# Nanobody mutations against fatty acid-binding protein 1

The target is fatty acid-binding protein 1 from Eumalacostraca.

Target sequence: MSIAGKYVLSGNEKYADWLSAVGIPADLAAKLEAAKPSLDVTQSGNDIVIKTTAGDKNFTNTITLGKESQATLPGGIEYTVKLTLSGTTLNGTWDFGGKTGTATVEFTADGVTQTMIYNNIASKRIYSRQ

Starting nanobody sequence: DVQLVESGGGLVQAGGSLGLSCAASGTSSKYYFWGWYRQAPGKQREMVATSFTEDDIDYADSAKGRFTISRDNAKNTVYLQMNSLKPEDTAVYYCNYFAFDDDGWMSKYWGQGTQVTVSS

Co-folded model of the target and the binder:
Amino acid sequence: MSIAGKYVLSGNEKYADWLSAVGIPADLAAKLEAAKPSLDVTQSGNDIVIKTTAGDKNFTNTITLGKESQATLPGGIEYTVKLTLSGTTLNGTWDFGGKTGTATVEFTADGVTQTMIYNNIASKRIYSRQ
Amino acid sequence: DVQLVESGGGLVQAGGSLGLSCAASGTSSKYYFWGWYRQAPGKQREMVATSFTEDDIDYADSAKGRFTISRDNAKNTVYLQMNSLKPEDTAVYYCNYFAFDDDGWMSKYWGQGTQVTVSS
């Protein structure tokens, strides 16, 4: 099973709470939680390229395994990650403006679950495979 | 269009202090926050301090206890007070300004940078 594929957001858990805790204004956090981005994921060696589309906006991130890489939250908000791949699960840390926590991205036949933890807030973004 | 103007850089001896400022013009965004980043020769640009609000502030480990970010919202200005400077702090310092539109999309703006040189 490959992590490459096309995915569409199908659910969230505590994402607006997590956004607020990391410094996003609460009313913006609610708007960003309501967005339903799609992902186009490809992998070439240690590079995972993620193309994200949300409405008329799109952006591309390249995650280089084992190295600090730029990622993007909804709204075009840039942050950094450092991730390694075990099987079809990415594990590591994220950093946004000095706030940091853990990140897990689990790929299955059904989709992708991204878990981002800050303090005691464990947020999830759940994507279905297309 | 947003313009950022930094000032306050210069040459200082180790143990000394410098204050940087950065003023933004051309914006009336409802939601915004500030950052200071630096780039030393041959290194990647790194975060120094982020002011999400006047009370929600984070520092890089290298800056904690020595640097203080502050802001004057009425003047659209951010400051970085740098104390106990070390030669390792030598870098070009950039302010940035993060503005959100009504849909929550962030635009990121950088100043042209100001050189800080710390001599031993």

Nothing here is measured; every structure and every effect on binding is a computed prediction.

## Asp58Ala + Lys108Ser

The Asp58Ala + Lys108Ser mutant is predicted to bind more strongly than the starting design, and becomes the reference. In CDR2, Asp58 lies against target Gly98 and Lys99, whereas alanine touches only Gly98. In CDR3, Ser108 gives up the lysine's salt bridge to target Glu78. Binder Phe100 also loses target Ile77. These losses do not explain the gain, but they suggest that this salt bridge is dispensable.

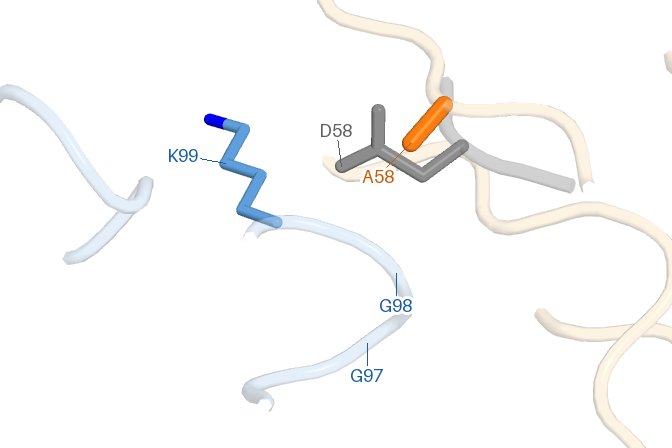
Asp58Ala beside target Gly97, Gly98 and Lys99, with the old side chain gray, the new one orange and target residues blue. The close-ups each come from a single predicted structure, whose polar contacts are dashed; only those that persist from model to model count as bonds in the text.

## Tyr31Glu + Phe52Trp

Tyr31Glu + Phe52Trp greatly destabilizes the modelled complex, and the reference stays. Tyr31 in CDR1 rests on target Pro25, Asp27 and Leu28 and hydrogen-bonds to Asp27. Glutamate keeps only Pro25, and its charge may repel Asp27. In CDR2, the larger Trp52 loses target Gly97, while binder Phe33 comes away from target Ile24 and Phe96. Either mutation could be responsible.

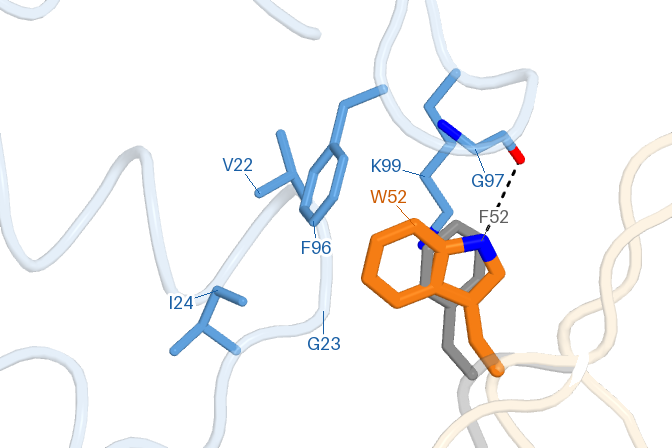
Phe52Trp among target residues including Gly23, Phe96, Gly97 and Lys99.

## Phe33Tyr + Asp56Tyr

With Phe33Tyr + Asp56Tyr, the predicted interaction is severely undermined, and both mutations are dropped. In the reference, Phe33 in CDR1 sits against target Gly23, Ile24 and Phe96, and Asp56 in CDR2 forms a salt bridge with target Lys99. The mutant cannot be placed reliably on the target. A hydroxyl in a nonpolar patch and the loss of a charge pair are both plausible costs.

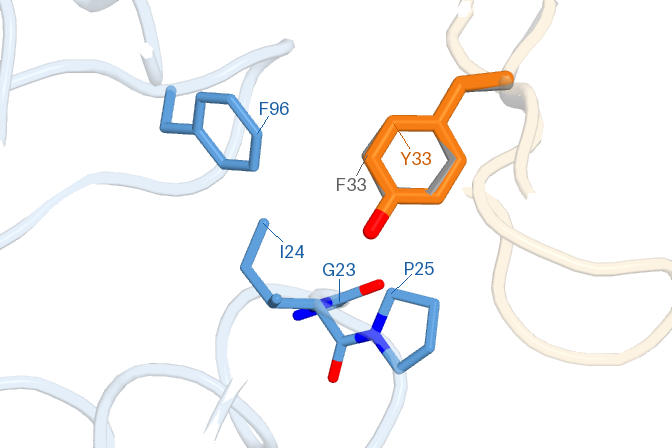
Phe33Tyr, overlaid on the earlier design's pose, with target Gly23, Ile24, Pro25 and Phe96.

## Phe100Trp

The Phe100Trp mutant is expected to bind more strongly than the reference, and replaces it. This CDR3 side chain keeps target Ile24 and Leu28 and now also reaches Pro25. Elsewhere, binder Trp105 gains target Pro74, and binder Asp102 loses a backbone hydrogen bond to target Lys31. The larger ring probably helps by covering more of the nonpolar surface where a target loop meets a helix.

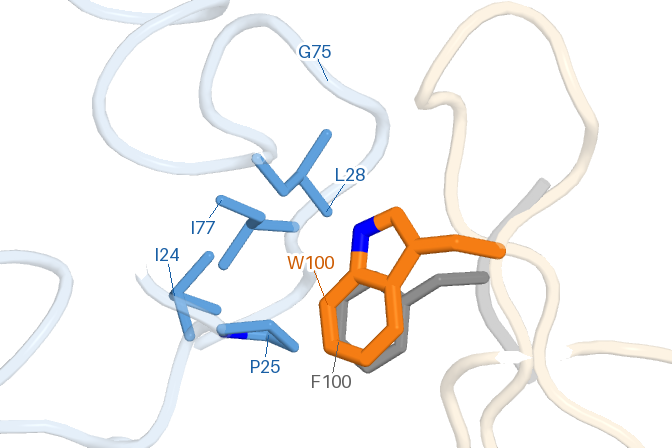
Phe100Trp with target Ile24, Pro25, Leu28, Gly75 and Ile77.

## Tyr31Lys + Thr50Gly

Tyr31Lys + Thr50Gly is predicted to destabilize the complex sharply and is not kept. Lys31 finds no lasting partner, whereas tyrosine touches target Pro25 and hydrogen-bonds to Asp27. In CDR2, Thr50 hydrogen-bonds to the backbone of target Gly97, which glycine only grazes. Binder Tyr32 and Phe98 pick up target Pro25 and Phe96 respectively, but this apparently cannot make up for the losses, which include binder Phe33's contact with Phe96.

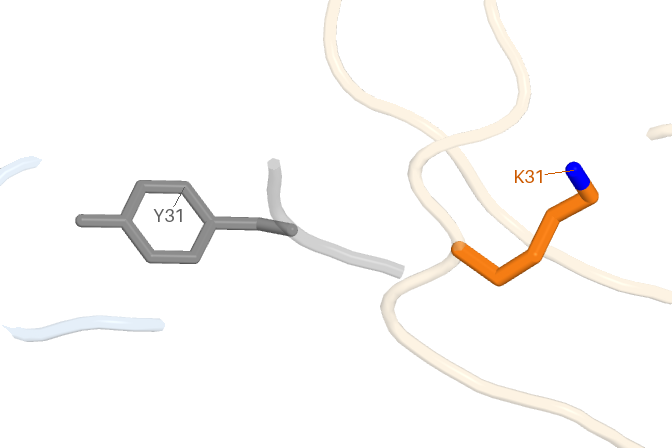
Tyr31Lys, with the old binder overlaid on the new pose and no target residue near enough to draw.

## Thr50His + Phe52Gly

Thr50His + Phe52Gly badly undermines the computed interaction, so the reference stands. There, binder Thr50 bonds to the backbone of target Gly97, and Phe52 lies across target Gly23, Phe96, Gly97 and Lys99. No trustworthy arrangement emerges for the mutant. Glycine removes a ring that spans two parts of the target, and histidine may fit poorly in threonine's place.

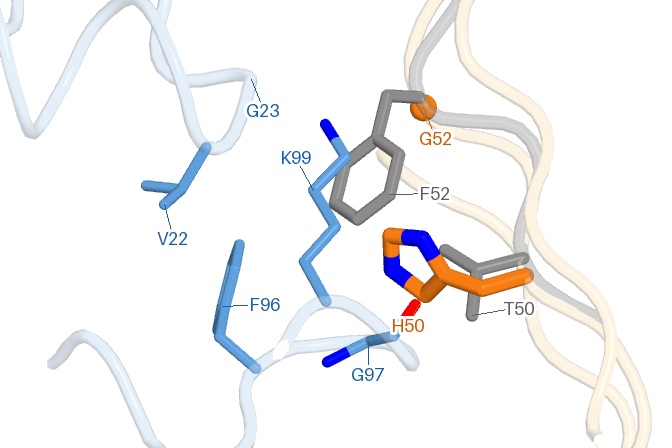
Thr50His + Phe52Gly with target Val22, Gly23, Phe96, Gly97 and Lys99.

## Tyr31Phe + Asp103Tyr

The Tyr31Phe + Asp103Tyr mutant is predicted to bind far less strongly than the reference and is set aside. Phe31 still touches target Pro25 and Asp27 but has no hydroxyl to bond with the aspartate. In CDR3, Asp103 only brushes target Lys31, and Tyr103 makes no consistent contact. The missing hydrogen bond is a likely cost, although removing a negative charge near a target lysine may also matter.

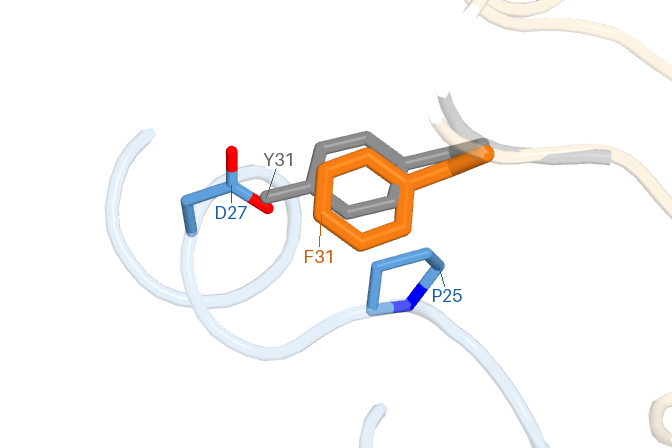
Tyr31Phe with target Pro25 and Asp27.

## Phe33Thr + Asp103Asn

Phe33Thr + Asp103Asn destabilizes the modelled complex and is not carried forward. Thr33 loses the phenylalanine's contact with target Phe96, and Asn103 loses the aspartate's marginal contact with target Lys31. Threonine is probably too small or too polar to partner the target's ring, but the charge lost at binder position 103 cannot be ruled out.

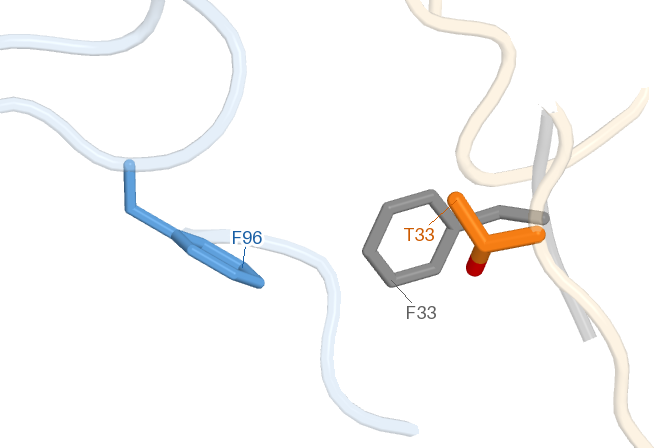
Phe33Thr with target Phe96.

## Phe52Leu + Trp105Thr

With Phe52Leu + Trp105Thr, the predicted interaction is much weakened, and the reference is retained. Trp105 in CDR3 covers target Lys57, Phe59 and the loop from Pro74 to Gly76, while binder Phe52 covers target Gly23 and the region around Phe96. The mutant's position is too uncertain to assign contacts. Shrinking both aromatic side chains presumably removes too much packing surface.

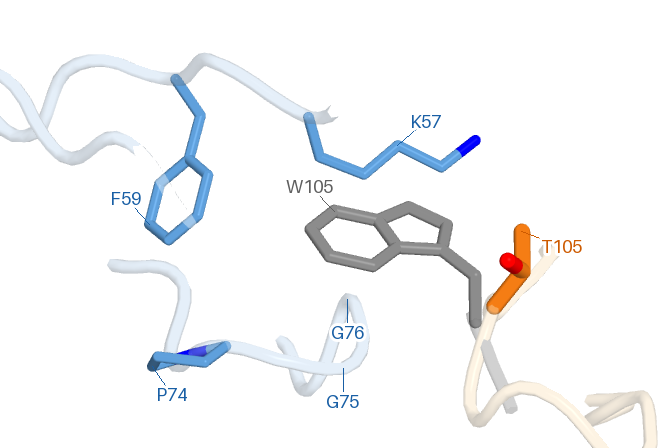
Trp105Thr, overlaid on the earlier design's pose, with target Lys57, Phe59, Pro74, Gly75 and Gly76.

## Phe33Ile

The Phe33Ile mutant is computed to bind about as strongly as the reference, which stays. Isoleucine preserves the contact with target Phe96, although binder Met106 loses target Glu78. Position 33 therefore seems to need nonpolar bulk, which does not have to be aromatic.

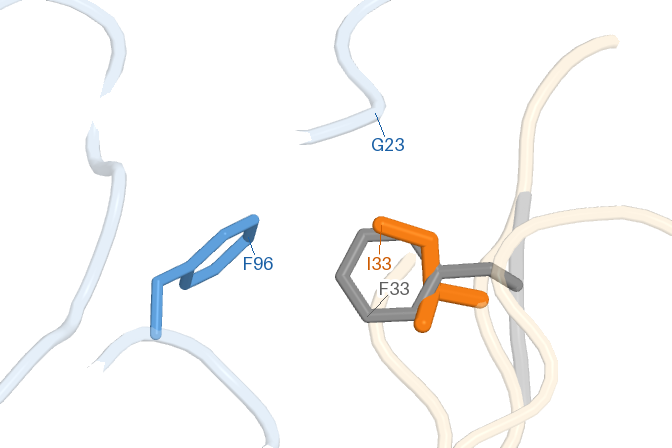
Phe33Ile with target Gly23 and Phe96.

## Phe98Arg + Ser107His

Phe98Arg + Ser107His is predicted to stabilize the complex and becomes the reference. Neither original CDR3 residue has a regular partner on the target. Arg98 now hydrogen-bonds to the backbone of target Glu78, in a strand, while His107 remains unengaged. Binder Phe52 loses target Gly23, and binder Met106 loses Glu78. The new bond from the long, polar arginine is the likeliest explanation, though neither mutation is tested alone.

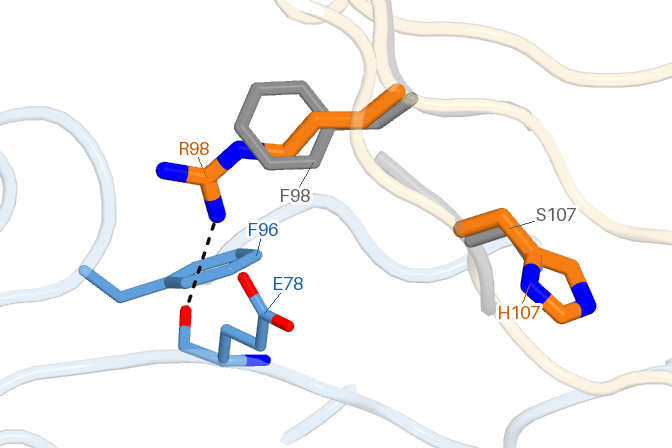
Phe98Arg + Ser107His with target Glu78 and Phe96.

## Phe52Leu + Asp56Tyr

Phe52Leu + Asp56Tyr strongly undermines the modelled interaction and is discarded. Leu52 keeps target Phe96 and gains Gly23, but loses Gly97 and Lys99. Tyr56 trades the salt bridge with target Lys99 for a hydrogen bond to the Ser20 backbone and contacts with Ala21, Val22, Gly23 and Lys99. Among other shifts, binder Asp103 pairs with target Lys57, and Trp100 leaves target Pro25. The added contacts apparently cannot replace the original ring and charge pair.

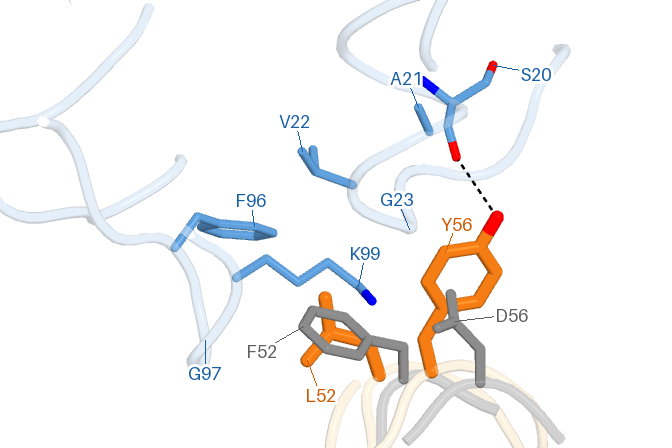
Phe52Leu + Asp56Tyr with target Ser20 to Gly23, Phe96, Gly97 and Lys99.

## Ile57Thr + Ala99Pro

The Ile57Thr + Ala99Pro mutant is expected to bind roughly as well as the reference and is not adopted. Neither position 57 in CDR2 nor position 99 in CDR3 engages the target before or after, which may explain the tolerance. Binder Phe33 gains target Ile24 without evident benefit.

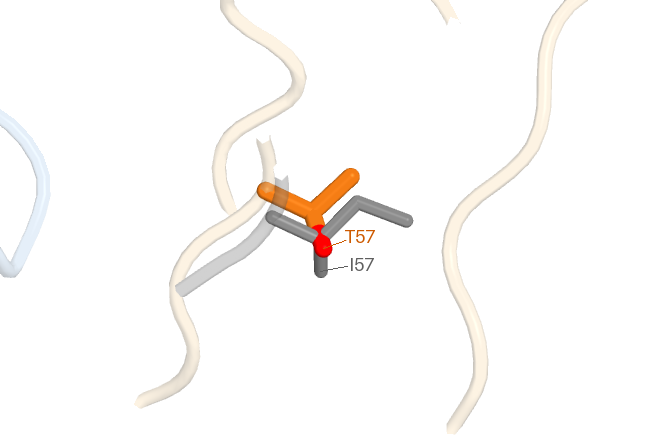
Ile57Thr, with no target residue near enough to draw.

## Tyr32Ala + Ile57Thr

Tyr32Ala + Ile57Thr leaves the predicted stability of the complex essentially unchanged, and the reference remains. Neither position holds on to the target in either design. Binder Phe33 gains target Ile24, and framework Met47 loses target Gly97. Although it lies between two contacting CDR1 residues, the ring of Tyr32 appears expendable.

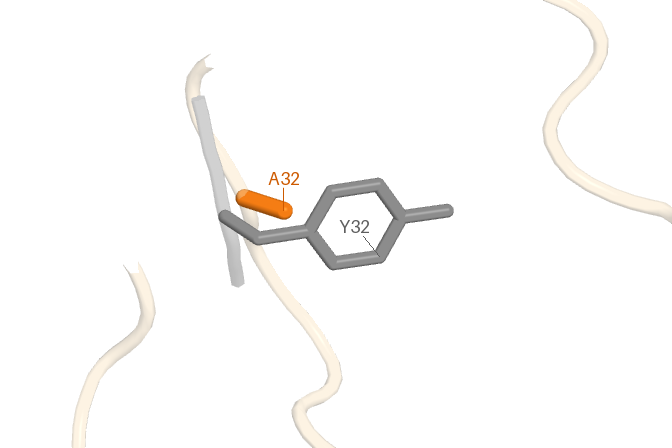
Tyr32Ala, with no target residue close enough to show.

## Phe33Ile + Ala58Ser

With Phe33Ile + Ala58Ser, the computed interaction is largely undisturbed, and neither mutation is kept. Ile33 again holds target Phe96 but releases Gly23, which binder Phe52 picks up. Ser58 stays against target Gly98 and adds a hydrogen bond to its backbone. That bond may do little more than replace one with water.

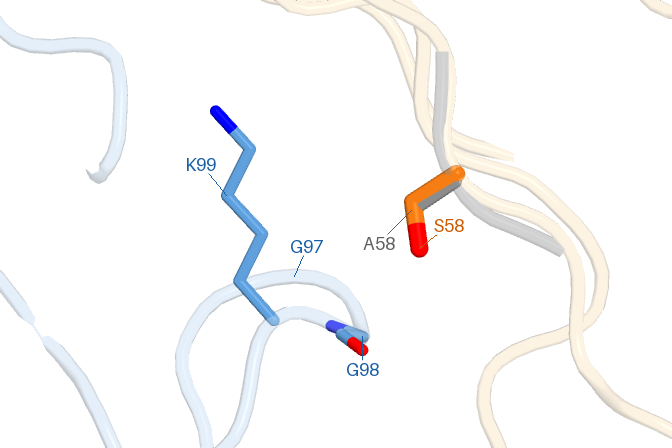
Ala58Ser with target Gly97, Gly98 and Lys99.

## Trp100Tyr

The Trp100Tyr mutant is predicted to bind about as strongly as the reference, so tryptophan stays. Tyrosine loses target Ile24 but keeps Pro25 and Leu28. Both rings reach Pro25, which the original phenylalanine does not, suggesting that this contact matters more than the one with Ile24.

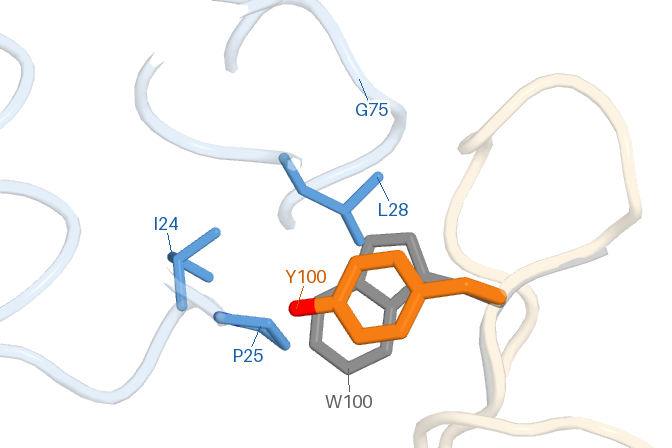
Trp100Tyr with target Ile24, Pro25, Leu28 and Gly75.

## Phe52Tyr + Trp100Gln

Phe52Tyr + Trp100Gln destabilizes the modelled complex and is dropped. Tyr52 adds hydrogen bonds to the backbone of target Phe96 and Gly97, while Gln100 loses target Ile24 and Pro25 and keeps only Leu28. Other contacts shift too: binder Asp103 forms a salt bridge with target Lys57, and Met106 leaves target Ile77. Lost nonpolar coverage at position 100 may outweigh the new bonds, but the effect of Tyr52 alone is unknown.

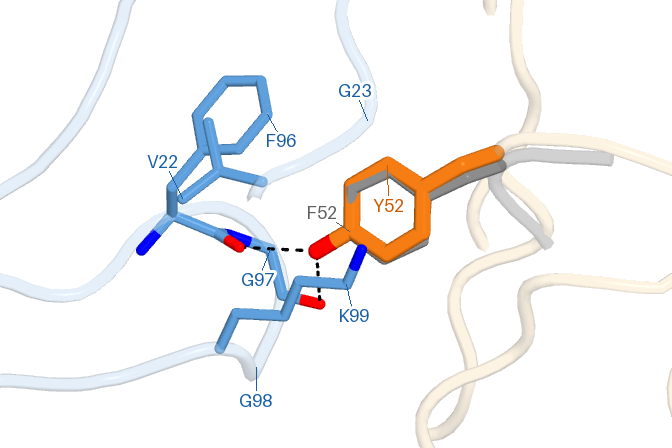
Phe52Tyr with target Val22, Gly23 and Phe96 to Lys99.

## Asp58Ala + Phe98Arg + Phe100Trp + Ser107His + Lys108Ser

The best design carries these five mutations. It is predicted to bind far more strongly than the starting nanobody, and its interface is modelled with confidence.

Final sequence: DVQLVESGGGLVQAGGSLGLSCAASGTSSKYYFWGWYRQAPGKQREMVATSFTEDDIAYADSAKGRFTISRDNAKNTVYLQMNSLKPEDTAVYYCNYRAWDDDGWMHSYWGQGTQVTVSS

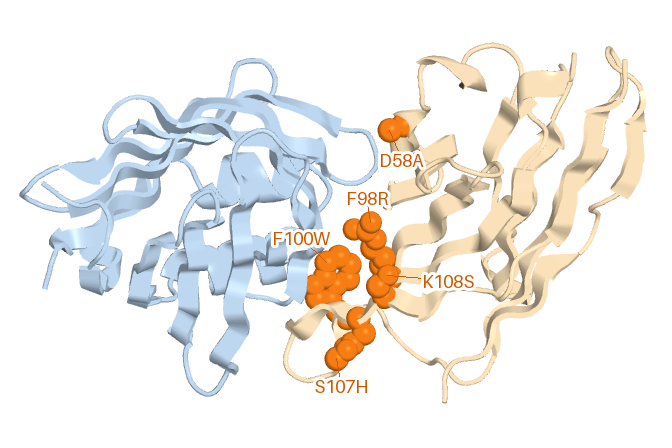
The final complex, with the target pale blue, the binder pale orange and side chains that differ from the start as orange spheres.

## What the target wants from a binder

The predictions favor broad nonpolar side chains laid over the target's loops and their neighbors. Binder position 100 does best with tryptophan or tyrosine, reaching target Pro25 and Leu28. Target Phe96 is served by Phe52 and by phenylalanine or isoleucine at binder position 33. Binder Trp105 covers target Lys57, Phe59, Gly75 and Gly76, and the adjacent Met106, never varied, makes a backbone hydrogen bond with Gly75.

The favored polar links run from binder Tyr31 to target Asp27, Thr50 to the Gly97 backbone, Asp56 to Lys99, and Arg98 to the Glu78 backbone. Small residues suit binder positions 58 and 108, and positions 32, 57 and 99 tolerate the changes tried.

The predictions disfavor mutants that replace binder Tyr31, Thr50, Phe52, Asp56, Asp103 or Trp105, or that put threonine or tyrosine at 33 or glutamine at 100. All of these come from paired mutations, so individual blame is uncertain. The pattern argues against giving up ring packing or the salt bridge to target Lys99 in exchange for new contacts elsewhere.